# Tuning a nanobody against a family 4 glycosyltransferase

The nanobody covered a long loop and the adjoining strand on its target, a glycosyltransferase family 4 protein from Enterobacteriaceae. This surface mixes aromatic and aliphatic side chains with several acidic ones and offers exposed backbone for hydrogen bonding. All structures and effects on binding described here were computed by a model, and none was measured.

Target sequence: MSHNVIFPMLSISNHGGVRILLQIANSIANKGGRTKIICPKGTYDTRYNISDKVEIIEVGPAISNKICRWFFFTILFPFYVKNNDTVFANFFVTFYASLLSRILFKKIKIVYFIFL

Starting nanobody: QVQLQESGGGLVQAGGSLRLSCAASGGDLRIKAMAWFRQAPGKAREFAAGIRLKIGGKDYEDSVKGRFTISRDNAKNTMYLQMNSLKPEDTAVYYCAALVRRTDSNPNSRRLRLYWGKGTQVTVSS

The predicted pose of the binder on its target:
Amino acid sequence: MSHNVIFPMLSISNHGGVRILLQIANSIANKGGRTKIICPKGTYDTRYNISDKVEIIEVGPAISNKICRWFFFTILFPFYVKNNDTVFANFFVTFYASLLSRILFKKIKIVYFIFL
Amino acid sequence: QVQLQESGGGLVQAGGSLRLSCAASGGDLRIKAMAWFRQAPGKAREFAAGIRLKIGGKDYEDSVKGRFTISRDNAKNTMYLQMNSLKPEDTAVYYCAALVRRTDSNPNSRRLRLYWGKGTQVTVSS
């Protein structure tokens, strides 16, 4: 049974919560975990230290409006996860995207990080 | 099978210059962006400079802005980092990174991967 570890990220930025999640993703991938970052098109760049064992998946069209981008990511995200995937969410939009996946009959595990 | 080959590192006196090169190879490459990272002794690997190929634009970490210049030779898939006015705190292993779109049979594929070189040592003496 294959399992993916999924990190939905609305933007990859240098604030502390995102940096910690990237460190976790790198560690899991380097230990042989099938690890994917899923982000809206146009929100990733090369400023961040991401392991070459992590796959980066862009979804949807490039959208400049933040709220529209969040909405389209939420409705598209369920199509990129499979049964038995584990999803690490750190933001309310990515949590609701993960929850929508459960409503659409995806048997996934959700890990929610709360960074204060 | 993307491969990145760094070259041009070495020992230089403070105030000197070095030019780093990073050549990308490995069949049909769809490189979206390339970057240099550096790792000083006892520190995490950190971004230094980057260049985006499709939309253009260059980006620099604040401590190197004005001293380092990133450039690219589109014909050779080669990126350069011109490092001027070098300081002892610039001493680090410099890594090339390339953001590559993976080729597959799906014309709408959005799969990317960040590939890394093996690094080249730059040492700046006082």

Residues are numbered sequentially along each chain, not by an antibody scheme. At the start, Arg110 and Leu112 of the nanobody's third binding loop, CDR3, paired backbone to backbone with the target strand, while framework residues Phe37, Phe47 and Trp116 lay against the target loop. Each variant was built from and compared with the working design, the best sequence up to that point.

## 1. Positions 102 and 111

Changing arginine 102 to methionine and arginine 111 to lysine, both in CDR3, was predicted to be neutral, so the working design stayed as it was. Position 102 had no stable target contact with either side chain. Lys111 preserved the packing and salt bridge that arginine had made with target Glu55, as might be expected when one long, positive side chain replaces another.

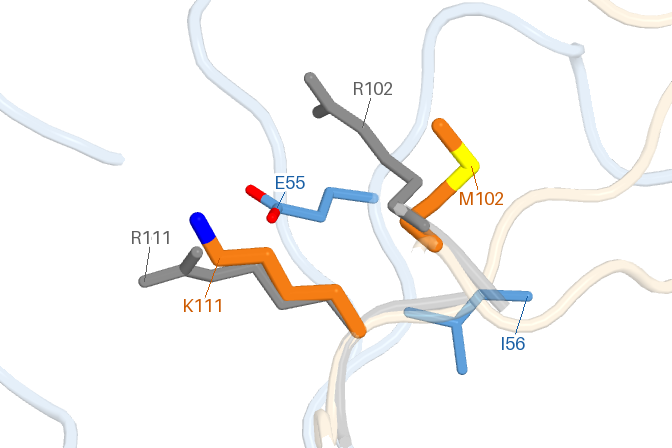
Arginine 111 to lysine and arginine 102 to methionine, with old side chains in gray, new ones in orange, and target Glu55 and Ile56 in blue. The close-ups each come from a single predicted structure, whose polar contacts are dashed; the description keeps to bonds found in a majority of the models.

## 2. Positions 52 and 59

With arginine 52 to glutamine and aspartate 59 to asparagine in CDR2, predicted affinity was far lower, and the pair was discarded. Asp59 had formed a salt bridge with target Arg47, while Arg52 had only grazed target Tyr44 and Asp45. The variant could not be placed reliably on the target. Losing two complementary charges is a plausible cause, although this pair could not separate their effects.

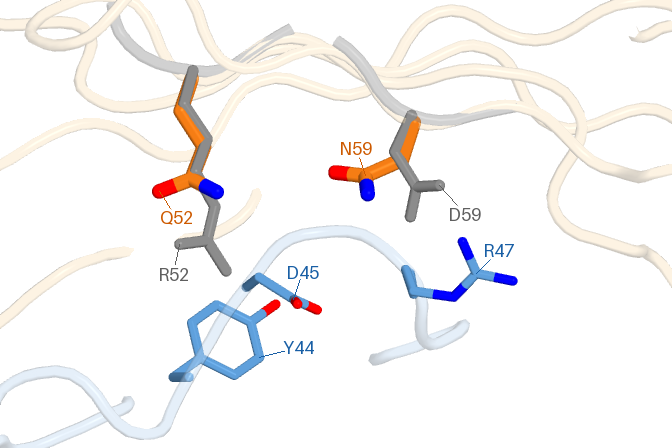
Arginine 52 to glutamine and aspartate 59 to asparagine, overlaid on the earlier pose with target Tyr44, Asp45 and Arg47.

## 3. Position 99

Leucine 99 to isoleucine in CDR3 was predicted to impair binding severely and was not kept. Leucine had rested against target Tyr44, whereas the isoleucine variant had no dependable binding pose. The two residues are equal in size, which suggests that shape mattered: isoleucine branches closer to the backbone and may have fitted poorly beside the ring.

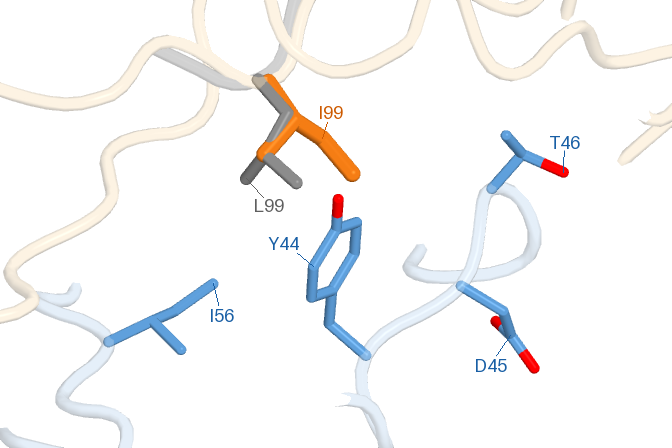
Leucine 99 to isoleucine, with target Tyr44, Asp45, Thr46 and Ile56.

## 4. Positions 111 and 113

Together, arginine 111 to lysine and arginine 113 to glycine were predicted to be strongly deleterious, and both were dropped. These CDR3 arginines had contacted target Glu55 and Asp52, respectively, and without them the model found no convincing complex. Because Lys111 had been tolerated in variant 1, suspicion fell on the glycine, which removes a side chain and loosens the backbone.

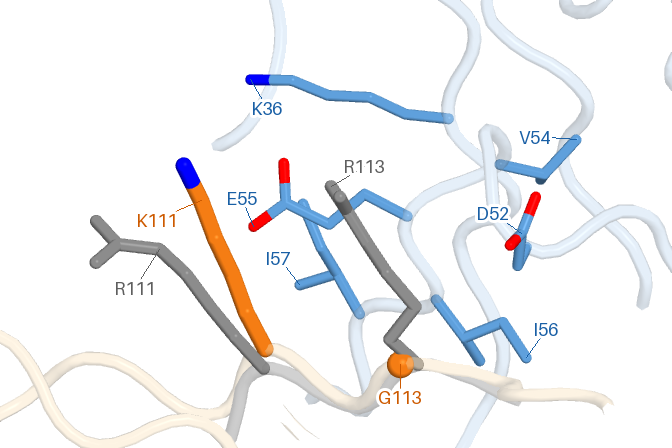
Arginine 111 to lysine and arginine 113 to glycine, superimposed on the earlier pose with target residues including Asp52 and Glu55.

## 5. Position 113

On its own, arginine 113 to lysine was predicted to weaken binding, so arginine stayed. It had packed against target Asp52, which lysine hardly reached. Positive charge alone was apparently insufficient, and the longer reach and broad guanidinium group of arginine probably suited this acidic patch better.

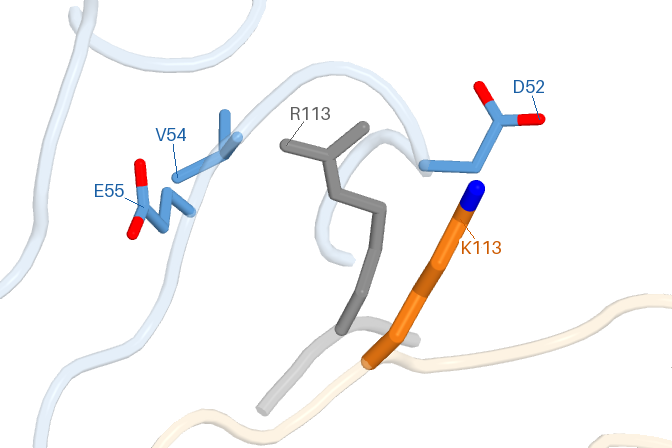
Arginine 113 to lysine, with target Asp52, Val54 and Glu55.

## 6. Positions 33 and 113

Combining alanine 33 to leucine in CDR1 with arginine 113 to asparagine gave much lower predicted affinity, and neither was retained. Ala33 had lightly touched target Thr46, and Arg113 had lain against target Asp52. The new pose was too uncertain to interpret. Crowding by leucine, loss of the arginine, or both could have been responsible.

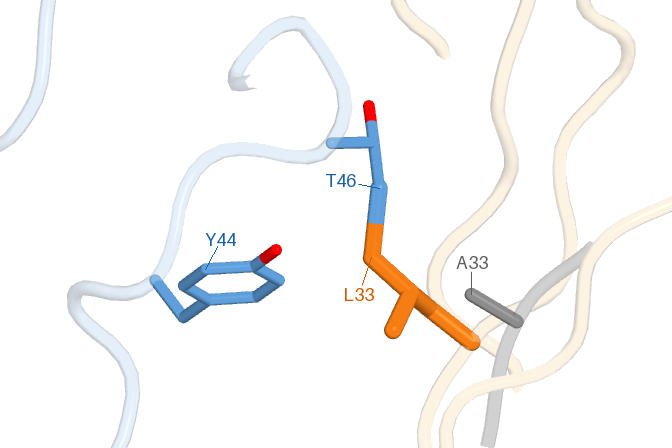
Alanine 33 to leucine, with target Tyr44 and Thr46.

## 7. Position 52

The single CDR2 substitution arginine 52 to asparagine was predicted to weaken binding greatly and was set aside. No reliable pose emerged, although arginine had made only marginal contact with target Tyr44 and Asp45. So little contact does not explain so large a loss. Attraction to the acidic Asp45 may have mattered, which would also fit variant 2.

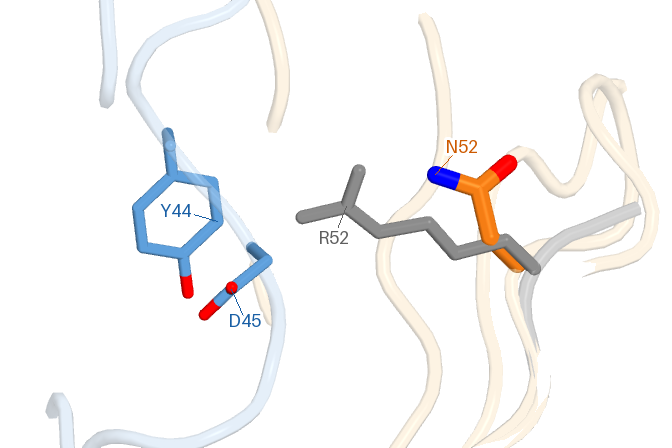
Arginine 52 to asparagine, overlaid on the earlier pose with target Tyr44 and Asp45.

## 8. Positions 33 and 111

Alanine 33 to serine together with arginine 111 to isoleucine was predicted to improve binding, and this variant became the working design. Ser33, like alanine, only brushed target Thr46. Ile111 still packed against target Glu55 but could not form the salt bridge. Nanobody Arg113 now formed one with that glutamate instead, and nanobody Leu114 gained packing against target Thr46.

Isoleucine favors extended backbone and may have suited this strand-paired stretch of CDR3 while freeing Glu55 for a new partner. Neither substitution was tested alone, however, so the credit belongs to the pair.

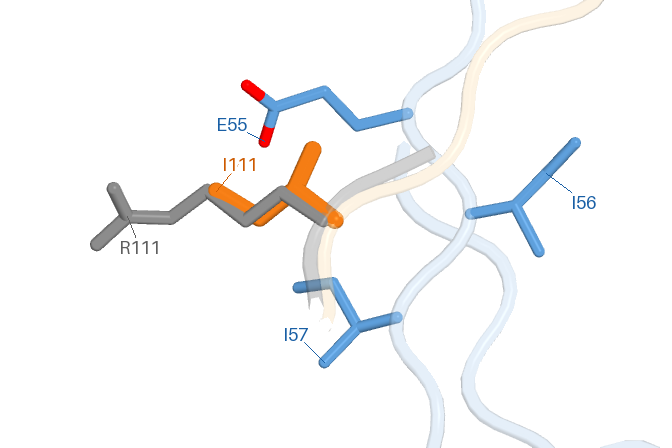
Arginine 111 to isoleucine, with target Glu55, Ile56 and Ile57.

## 9. Positions 110 and 112

Predicted affinity was about the same after changing arginine 110 to serine and leucine 112 to tyrosine in CDR3, and neither was adopted. Both positions kept their backbone hydrogen bonds, to target Glu58 and Ile56 respectively. Serine removed a positive charge near target Lys41 but gave up packing against Glu58 and a bond to the Gly60 backbone. Tyrosine kept leucine's packing with target Glu58 but not with Ile56.

Elsewhere, nanobody Asn108 and Ser109 gained contacts, while Phe37, Arg45 and Arg52 lost some, including a salt bridge that Arg52 made with target Asp45 in the working design. These changes may have offset one another.

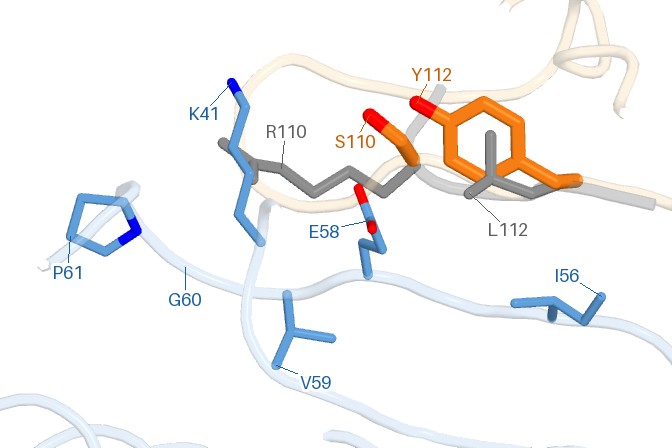
Arginine 110 to serine and leucine 112 to tyrosine, with target residues including Lys41, Ile56, Glu58 and Gly60.

## 10. Position 110

Arginine 110 to asparagine was predicted to be neutral, leaving the working design unchanged. Asparagine retained the backbone pairing with target Glu58 and added a hydrogen bond to that residue's backbone. Arginine's packing there, its bond to target Gly60 and its like-charge approach to target Lys41 all disappeared. As with serine, the main chain seemed to matter more than the side chain.

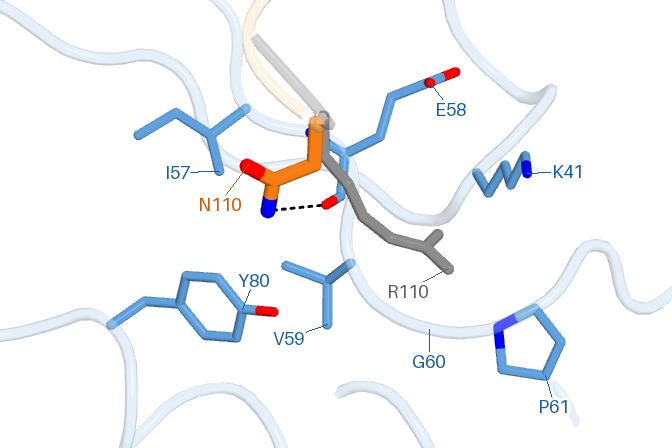
Arginine 110 to asparagine, with target residues including Lys41, Glu58 and Gly60.

## 11. Position 114

Changing leucine 114 to glutamine in CDR3 was predicted to strengthen binding, and the substitution joined the working design. Glutamine preserved leucine's packing against target Thr46 and Ile50 and added a hydrogen bond to the backbone of target Tyr48. Its methylene groups can pack while its amide satisfies a polar backbone group, something leucine cannot do. That bond probably outweighed the accompanying losses at target Glu58, namely a salt bridge from nanobody Arg101 and packing from Arg110.

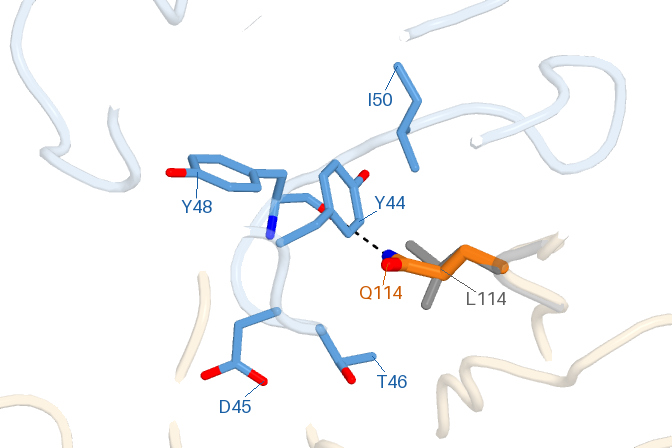
Leucine 114 to glutamine, with target residues including Thr46, Tyr48 and Ile50.

## 12. Position 112

Leucine 112 to tyrosine, now tested alone, left predicted affinity essentially unchanged and was not carried forward. The backbone bond to target Ile56 and the packing against target Glu58 persisted, while packing against Ile56 was again lost. The site appeared to accommodate an aromatic ring without benefiting from it.

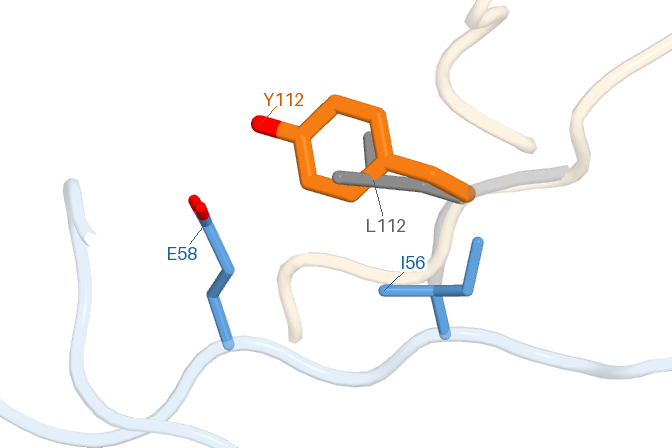
Leucine 112 to tyrosine, with target Ile56 and Glu58.

## 13. Position 97

At the base of CDR3, alanine 97 to glutamine was predicted to be highly deleterious, so alanine remained. Neither residue made consistent contact with the target, yet the interface shifted. Nanobody Arg113 and Gln114 lost their hydrogen bonds to the backbone of target Asp52 and Tyr48, and nanobody Phe37 no longer packed against target Thr46. New contacts from nanobody Asp59, Asn106 and Asn108 evidently did not compensate. The larger side chain may have disturbed the internal packing that positions CDR3.

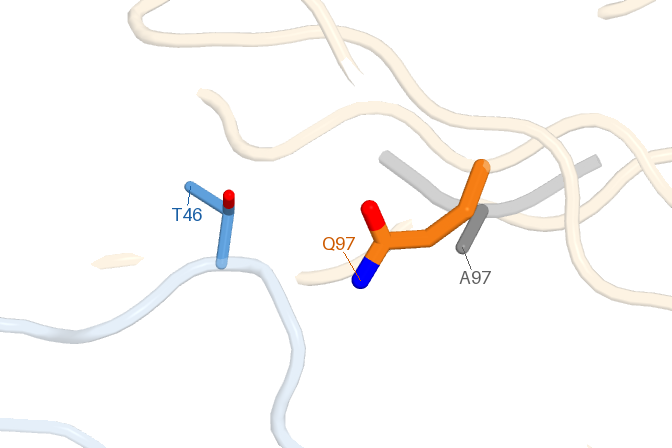
Alanine 97 to glutamine, with target Thr46.

## 14. Position 108

Asparagine 108 to glycine in CDR3 was predicted neither to improve nor to impair binding, and the working design stood. Neither residue engaged the target steadily, so there was probably little to lose by removing the side chain.

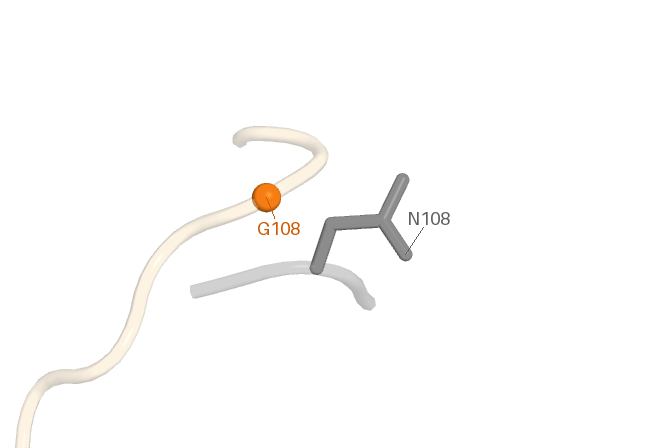
Asparagine 108 to glycine, with no target residue near enough to be drawn.

## 15. Positions 33 and 97

Serine 33 to valine with alanine 97 to leucine was predicted to impair binding sharply, and the variant was rejected. Ser33 had skimmed target Asp45 and Thr46, while Ala97 had no lasting target contact. The model could not settle on a trustworthy pose for the variant. Added bulk at either position could explain this, in line with variants 6 and 13.

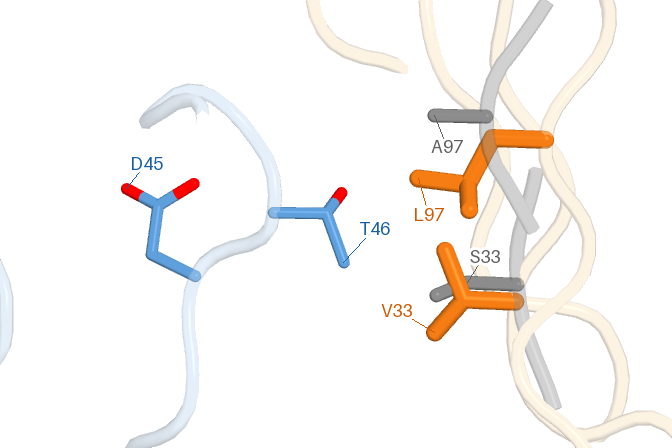
Serine 33 to valine and alanine 97 to leucine, with target Asp45 and Thr46.

## The final design

The best design was variant 11, which carried alanine 33 to serine, arginine 111 to isoleucine and leucine 114 to glutamine. Its predicted affinity was far higher than that of the starting nanobody, and its interface was modelled with confidence.

Final sequence: QVQLQESGGGLVQAGGSLRLSCAASGGDLRIKSMAWFRQAPGKAREFAAGIRLKIGGKDYEDSVKGRFTISRDNAKNTMYLQMNSLKPEDTAVYYCAALVRRTDSNPNSRILRQYWGKGTQVTVSS

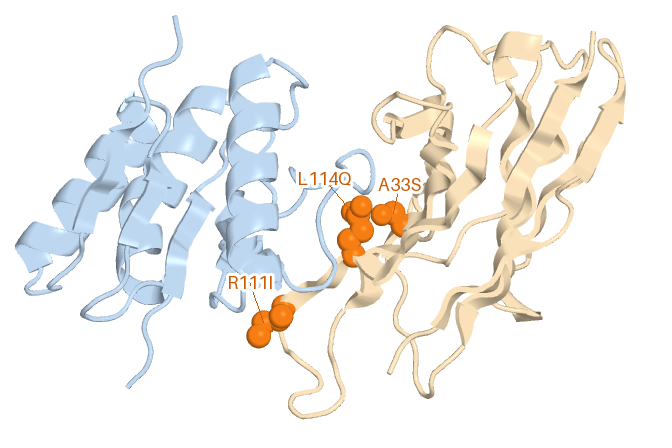
The whole final complex, with the target in pale blue, the nanobody in pale orange and the side chains that differ from the start as orange spheres.

## What this target wants from a binder

The predictions favored a CDR3 whose backbone at positions 110 and 112 paired with target Glu58 and Ile56, with some freedom in those side chains. They preferred arginine at 113, reaching target Asp52 and Glu55, and glutamine at 114, combining packing with a hydrogen bond to the target loop. Position 111 did not need a charge, at least when isoleucine was paired with Ser33.

Along the target loop, the favored nanobody kept Leu99 against Tyr44, Arg52 opposite Asp45, and Asp59 opposite Arg47. Framework Phe37, Arg45, Phe47 and Trp116 completed that surface but were never varied.

The predictions argued against removing the positive charge at nanobody position 52, shortening Arg113 or placing isoleucine at 99. They also favored a small residue at 97 and, less certainly, at 33, even though those positions had little or no contact with the target.